The starting design was a 91-residue helical minibinder that lay with its second and third helices against a largely helical surface of the target, an HTH dtxR-type domain-containing protein from Myxococcota.

Target sequence: MTMNDLAPHLLRTLYALQGEGAIVTLETLTAALEVRRADVRRAVTALHREGYLDALRMRLTLRGLALGAAFTAAPPRPLRRPSLRAVKAA

Starting binder sequence: PKESDLEKLRKKLIKRYPEVPPSIVTVVIEAVKKGSKELGEDLTLEDFEDQAAEVWDPFLLFKALAAGDLEKAREIRKVMRARRARVAARQ

Modelled complex:
């Protein structure tokens, strides 16, 4: 899974959790997205570097809040994960 | 900025970014407004416009990447870097 696929979903997830007042950690993001922890860490680092996320506080910046709202209103394509149904059907 | 100023900005952005649905433009403006209050930042109208530009380009960038249009993605990244450099030079 690439960081380019994950970042829009991470932004949406952070937007939702932060709006609910939830405490955000790498663990909560990994569980919510159901992807590898290493992929989430890379995406968090990239979003921090680009100015969308304050990774020390795990809070979206103003730019990140706005982008997360945009992806909430226009959802990205679903993450590609192996489907148990597709495996079984093959 | 006043609500009338933000409405003029919304119309300007809809015309400037035709690839972005008008409803998304509205959502972003409202998100920046809400976020600026929560962060205690007093944004000028120019600051709002700069923040909106920092959303539209990456929004379109991720859509281009999802579509596999790497040439478009490179063009958008170039535009983003140029804008950030101009903004930094003003401050």
């Amino acid at each position: 899974m690439t960081m380019n696929d994950l970042a829009p979903h991470l932004l949406r997830t952070l937007y939702a959790l932060q709006g609910e007042g939830a405490i955000v950690t790498l663990e909560t993001l990994t569980a919510a997205l159901e992807v590898r922890r290493a992929d989430v860490r890379r995406a968090v680092t990239a979003l921090h570097r680009e100015g969308y996320l304050d990774a020390l506080r795990m809070r979206l910046t103003l730019r990140g809040l706005a982008l997360g709202a945009a992806f909430t209103a226009a959802p990205p394509r679903p993450l590609r994960r192996p489907s148990l149904r597709a495996v079984k059907a093959a | 900025p006043k609500e009338s100023d933000l409405e003029k900005l919304r119309k300007k952005l809809i015309k400037r970014y035709p690839e972005v649905p008008p409803s998304i433009v509205t959502v972003v403006i409202e998100a920046v407004k809400k976020g600026s209050k929560e962060l205690g930042e007093d944004l000028t109208l120019e600051d709002f416009e700069d923040q909106a530009a920092e959303v539209w380009d990456p929004f379109l960038l991720f859509k281009a990447l999802a579509a596999g249009d790497l040439e478009k993605a490179r063009e958008i990244r170039k535009v983003m870097r140029a804008r950030r450099a101009r903004v930094a030079a003003r401050q």

All structures were modelled, and every statement about binding came from a computed assessment of the interface, not a measurement. Binder helix 2 covered target Leu62, Ala69, Ala70, Ala73 and Ala74. Helix 3 ran past target Arg63, Tyr52, Leu67 and Phe71 to Asn4 and Arg77, while binder Arg84 in helix 4 paired with target Glu50. Each step made one edit to the parent, the best design up to that point.

Step 1, Pro58Ala, replaced a helix 3 proline that rested on target Tyr52 and Leu67. Predicted affinity rose, and the edit was kept. Alanine held the same partners, and binder Phe62 also reached target Leu67. Restoring a backbone amide hydrogen probably suited the helix.

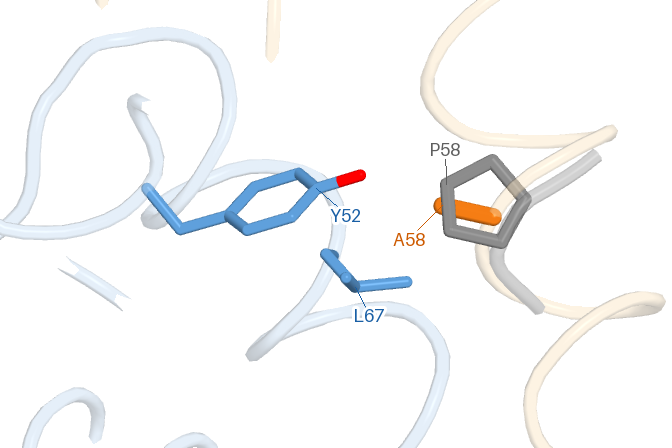
Pro58Ala is shown with the old side chain in gray, the new one in orange, and target Tyr52 and Leu67 in blue. Throughout, dashed lines are the polar contacts of just the one model drawn; the text follows the consensus of the predictions, so the two can differ.

Step 2 introduced Gln51Asp in helix 3, where glutamine had touched target Leu62. This was computed to be favorable and was carried forward. Aspartate formed a salt bridge with target Arg63, suggesting that pairing with this positive charge was worth more than a polar side chain lying against leucine.

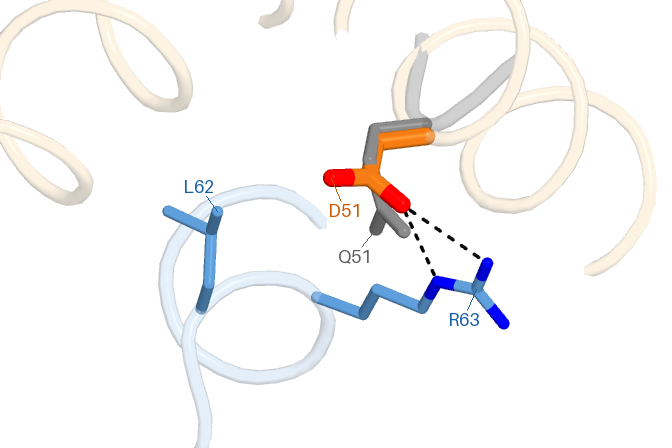
Gln51Asp is shown with target Leu62 and Arg63.

In step 3, Glu54Tyr replaced a helix 3 glutamate lying against target Arg63. Predicted binding was far weaker, and the parent stood. Tyrosine contacted target Tyr52 and Arg63, but binder Arg84 lost both its salt bridge to target Glu50 and its proximity to target Arg63. A bulky, neutral ring may have disrupted this charged cluster.

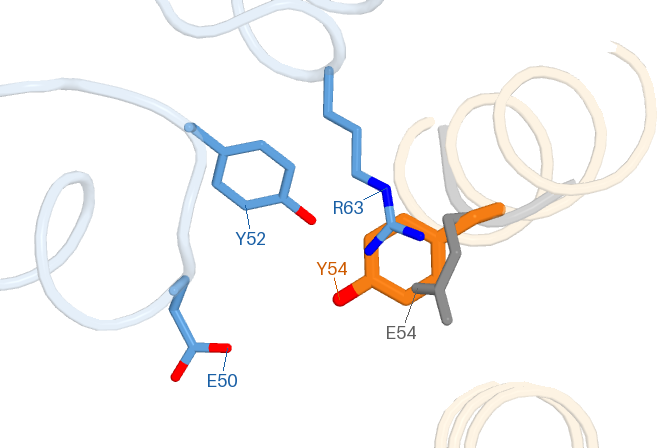
Glu54Tyr is shown with target Glu50, Tyr52 and Arg63.

Step 4, Glu54Asp, shortened the same glutamate beside target Arg63. Predicted binding was stronger, and the variant became the parent. Aspartate stayed against that arginine, now with a salt bridge, and hydrogen-bonded to target Tyr52. The shorter side chain seemed to position its carboxylate better for both partners.

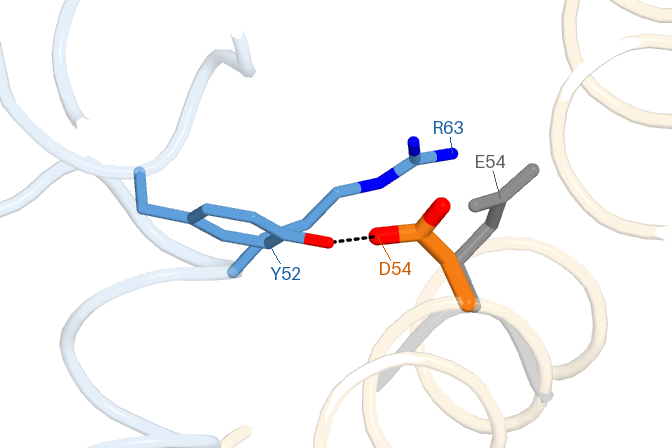
Glu54Asp is shown with target Tyr52 and Arg63.

Step 5 made Trp56Leu at a helix 3 position with no consistent target contact. Predicted affinity rose, so leucine was retained. It made no lasting contact either, and binder Leu43 ceased to touch target Leu62. The contacts did not explain the gain.

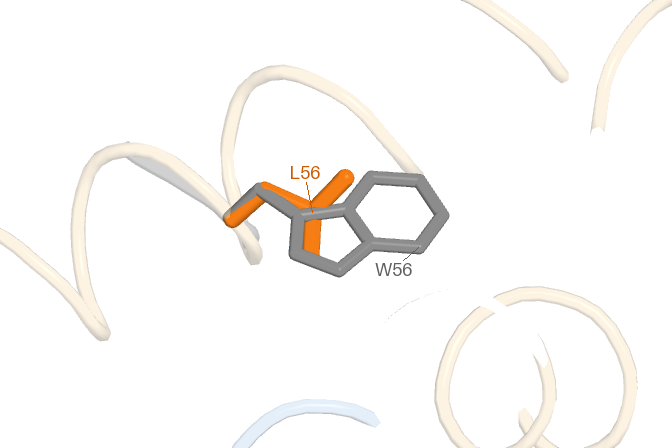
Trp56Leu is shown, with no target residue near enough to draw.

In step 6, Ala31Glu lengthened a helix 2 residue that sat on target Ala66. Predicted binding was about the same, and alanine stayed. Glutamate hydrogen-bonded to target Tyr15 and touched target Ala66 and Ala69, while binder Val27 lost target Ala73. The cost of partly burying a charge may have offset the new bond.

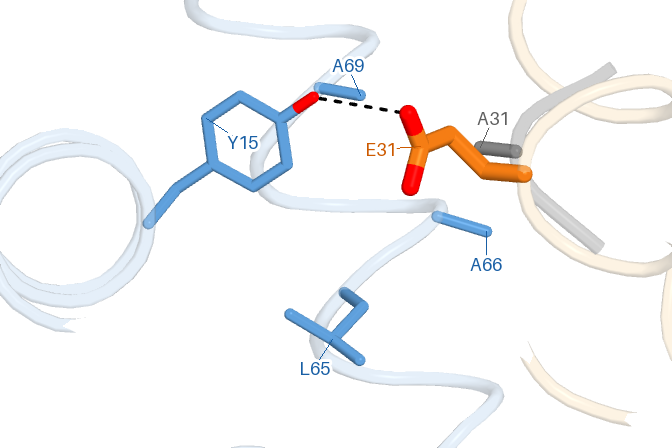
Ala31Glu is shown with target Tyr15, Leu65, Ala66 and Ala69.

Step 7, Phe62Ser, removed a helix 3 ring that covered target Ala7, Pro8 and Phe71. Predicted affinity hardly moved, and the edit was not kept. Serine retained only target Phe71; elsewhere, binder Leu43 regained target Leu62 and binder Ala58 lost target Tyr52. The ring apparently contributed less than its contacts implied.

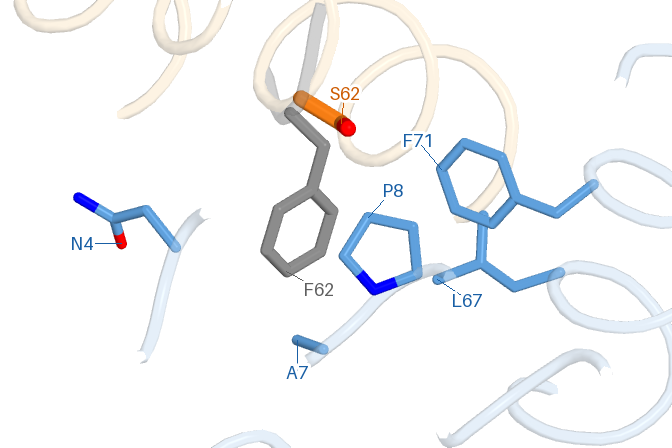
Phe62Ser is shown with target Asn4, Ala7, Pro8, Leu67 and Phe71.

Step 8 placed Leu39Phe in helix 2, where leucine met target Leu62. The edit was computed to be neutral and was set aside. Phenylalanine kept that contact and added target Thr61, so the site seemed to accept a larger hydrophobic group without rewarding it.

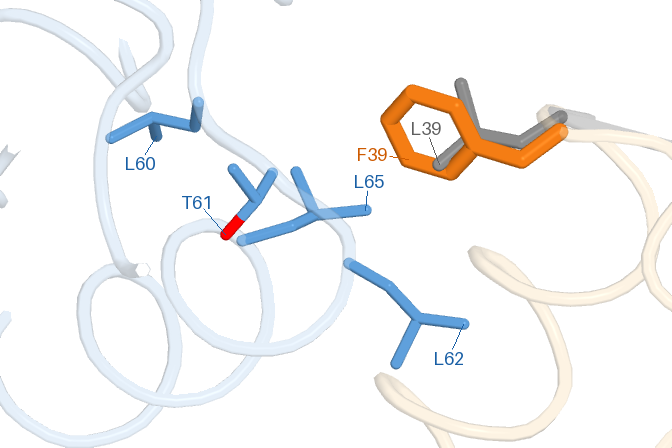
Leu39Phe is shown with target Leu60, Thr61, Leu62 and Leu65.

In step 9, Ala66Arg changed a binder helix 3 residue whose backbone hydrogen-bonded to target Arg77. With predicted binding essentially unchanged, the parent remained. In place of that bond, the new arginine lay against target Arg77 despite their like charges. Solvent may have screened the repulsion.

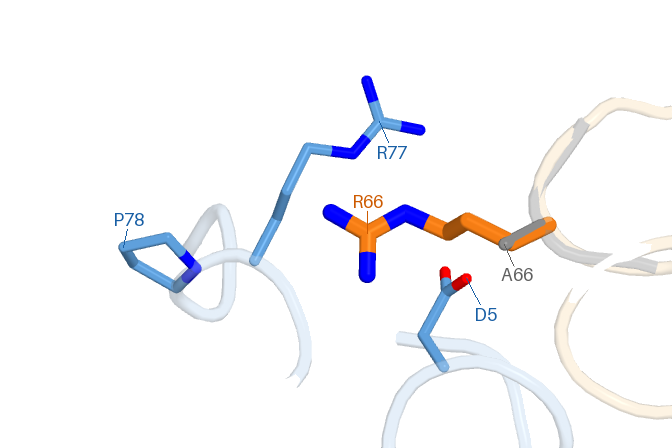
Ala66Arg is shown with target Asp5, Arg77 and Pro78.

Step 10, Val27Ile, enlarged a helix 2 side chain resting on target Ala69 and Ala73. Predicted affinity held level, and valine was retained. Isoleucine touched only target Ala69, while binder Ile24 lost target Ala74 and binder Leu43 gained target Leu62. The extra carbon appeared merely to redistribute the packing.

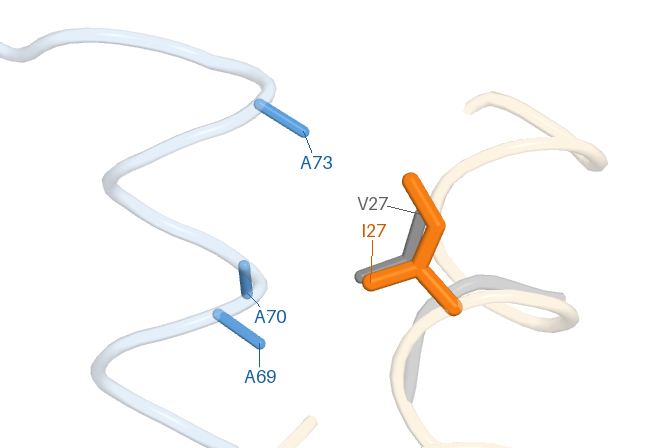
Val27Ile is shown with target Ala69, Ala70 and Ala73.

Step 11 made Asp50Glu in helix 3, where aspartate only grazed target Arg63. Predicted binding was similar, leaving the parent in place. Glutamate was just as marginal a neighbor, which probably explained why length mattered little here.

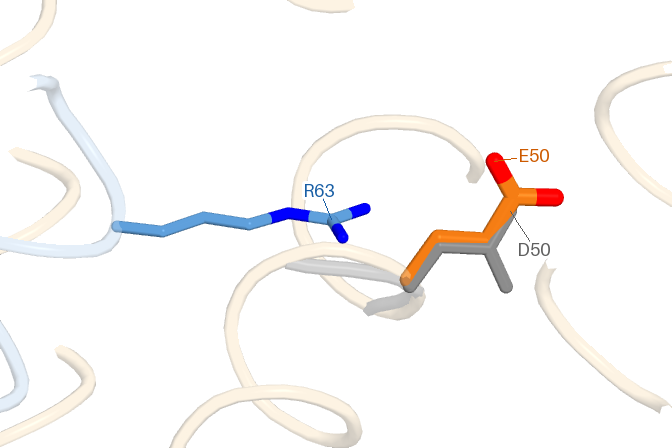
Asp50Glu is shown with target Arg63.

Step 12, Ala66Asp, returned to the binder alanine whose backbone bonded to target Arg77. The result was computed to be neutral, and the edit was dropped. Aspartate formed a salt bridge with that arginine but came near the like charge of target Asp5. Binder Asp51 also lost its bridge to target Arg63, and binder Ala58 lost target Tyr52, so gains and losses may have cancelled.

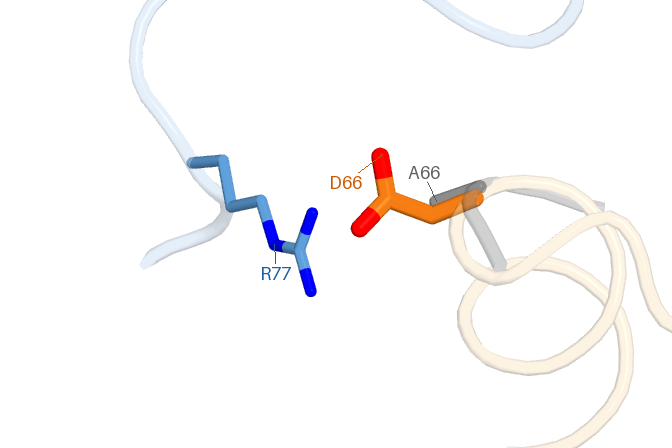
Ala66Asp is shown with target Arg77.

In step 13, Leu65Asn replaced a binder helix 3 leucine that leaned on target Asn4. There was little change in predicted affinity, and leucine stayed. Asparagine added a hydrogen bond to target Asn4, which binder Phe62 now touched too. Such a bond may have done little more than replace bonds to water.

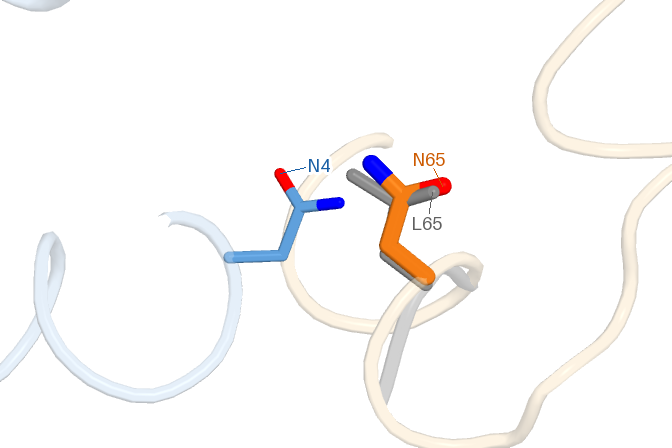
Leu65Asn is shown with target Asn4.

Step 14, Glu41Thr, altered a binder loop residue that brushed target Leu62. Predicted binding remained comparable, and the parent was kept. Threonine had no persistent target contact, consistent with a peripheral position.

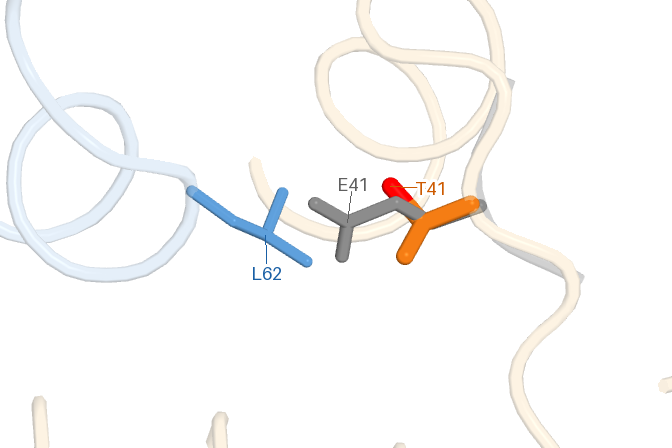
Glu41Thr is shown with target Leu62.

Step 15 introduced Ile24Phe in helix 2, where isoleucine lay over target Ala73 and Ala74. The edit left predicted affinity about level and was not adopted. The ring covered target Ala70 and Ala74, and contacts appeared around target Leu62 and Leu65, but binder Val27 lost target Ala69 and binder Phe59 lost target Ala70. The ring probably took up surface its neighbors had already covered.

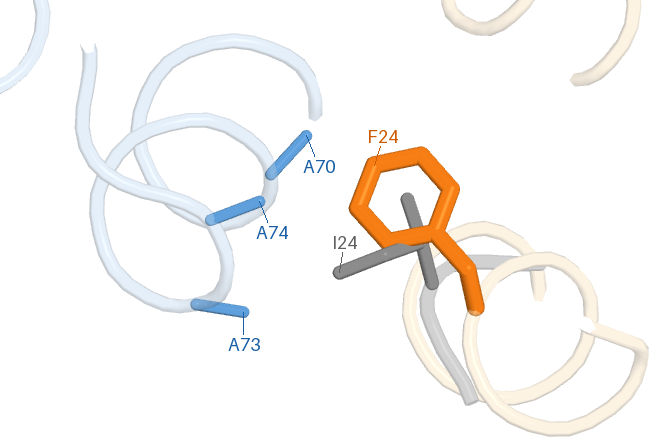
Ile24Phe is shown with target Ala70, Ala73 and Ala74.

In step 16, Ala66Gln put a neutral amide on the binder residue whose backbone bonded to target Arg77. Predicted binding was much as before, so alanine remained. Glutamine lay against the arginine without that bond. Since positive, negative and neutral replacements fared alike, this side chain seemed to matter little.

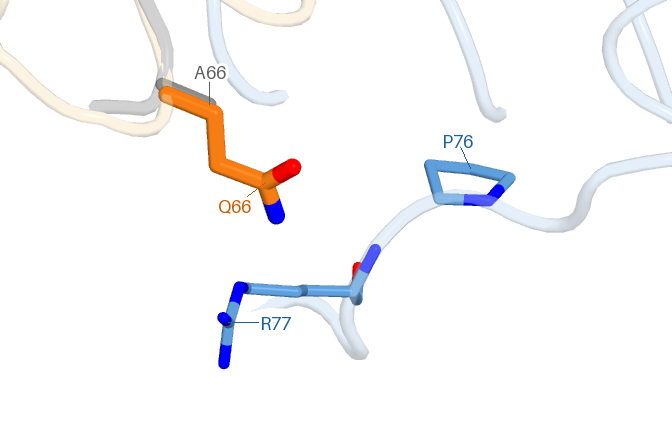
Ala66Gln is shown with target Pro76 and Arg77.

Step 17, Gly35Ala, added a methyl group in helix 2, where glycine scarcely reached target Leu62 and Leu65. It was computed to make no clear difference and was not retained. Alanine settled against both leucines, and binder Asp51 also met target Leu62, but the added packing was perhaps too small to count.

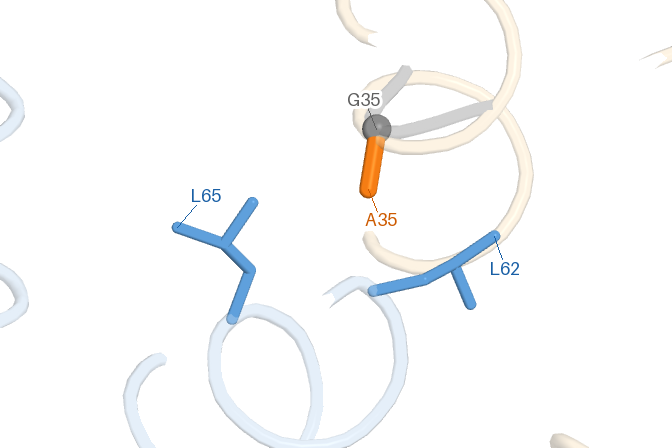
Gly35Ala is shown with target Leu62 and Leu65.

The best design in the series carried Gln51Asp/Glu54Asp/Trp56Leu/Pro58Ala. Its predicted binding was far stronger than that of the start, and its interface was modelled with confidence.

Final binder sequence: PKESDLEKLRKKLIKRYPEVPPSIVTVVIEAVKKGSKELGEDLTLEDFEDDAADVLDAFLLFKALAAGDLEKAREIRKVMRARRARVAARQ

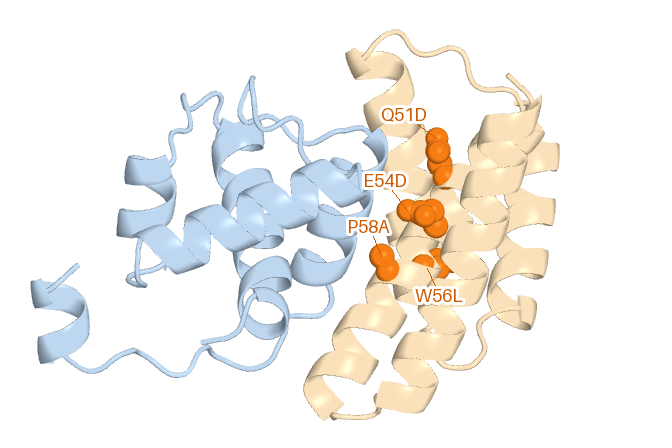
The final complex is shown with the target in pale blue, the binder in pale orange, and side chains that differ from the start as orange spheres.

Against this target, the predictions favored short acidic side chains at binder positions 51 and 54, both paired with target Arg63 and the latter also bonded to target Tyr52. Binder Arg84 completed this polar cluster by engaging target Glu50 and Tyr52. In helix 3, the predictions also preferred alanine to proline at 58 and, for reasons the contacts did not reveal, leucine to tryptophan at 56.

The remaining modelled interface was mostly nonpolar. Binder Ile24, Val27, Ala31, Val32, Leu39, Val55 and Phe59 covered the target's alanine-rich stretch from Leu62 to Ala74, and the larger side chains tried there brought no predicted gain. Nor did new polar contacts at binder positions 31, 65 and 66, while position 62 tolerated losing its ring. The edit the predictions clearly disfavored was a bulky, uncharged aromatic in place of the acid at binder position 54.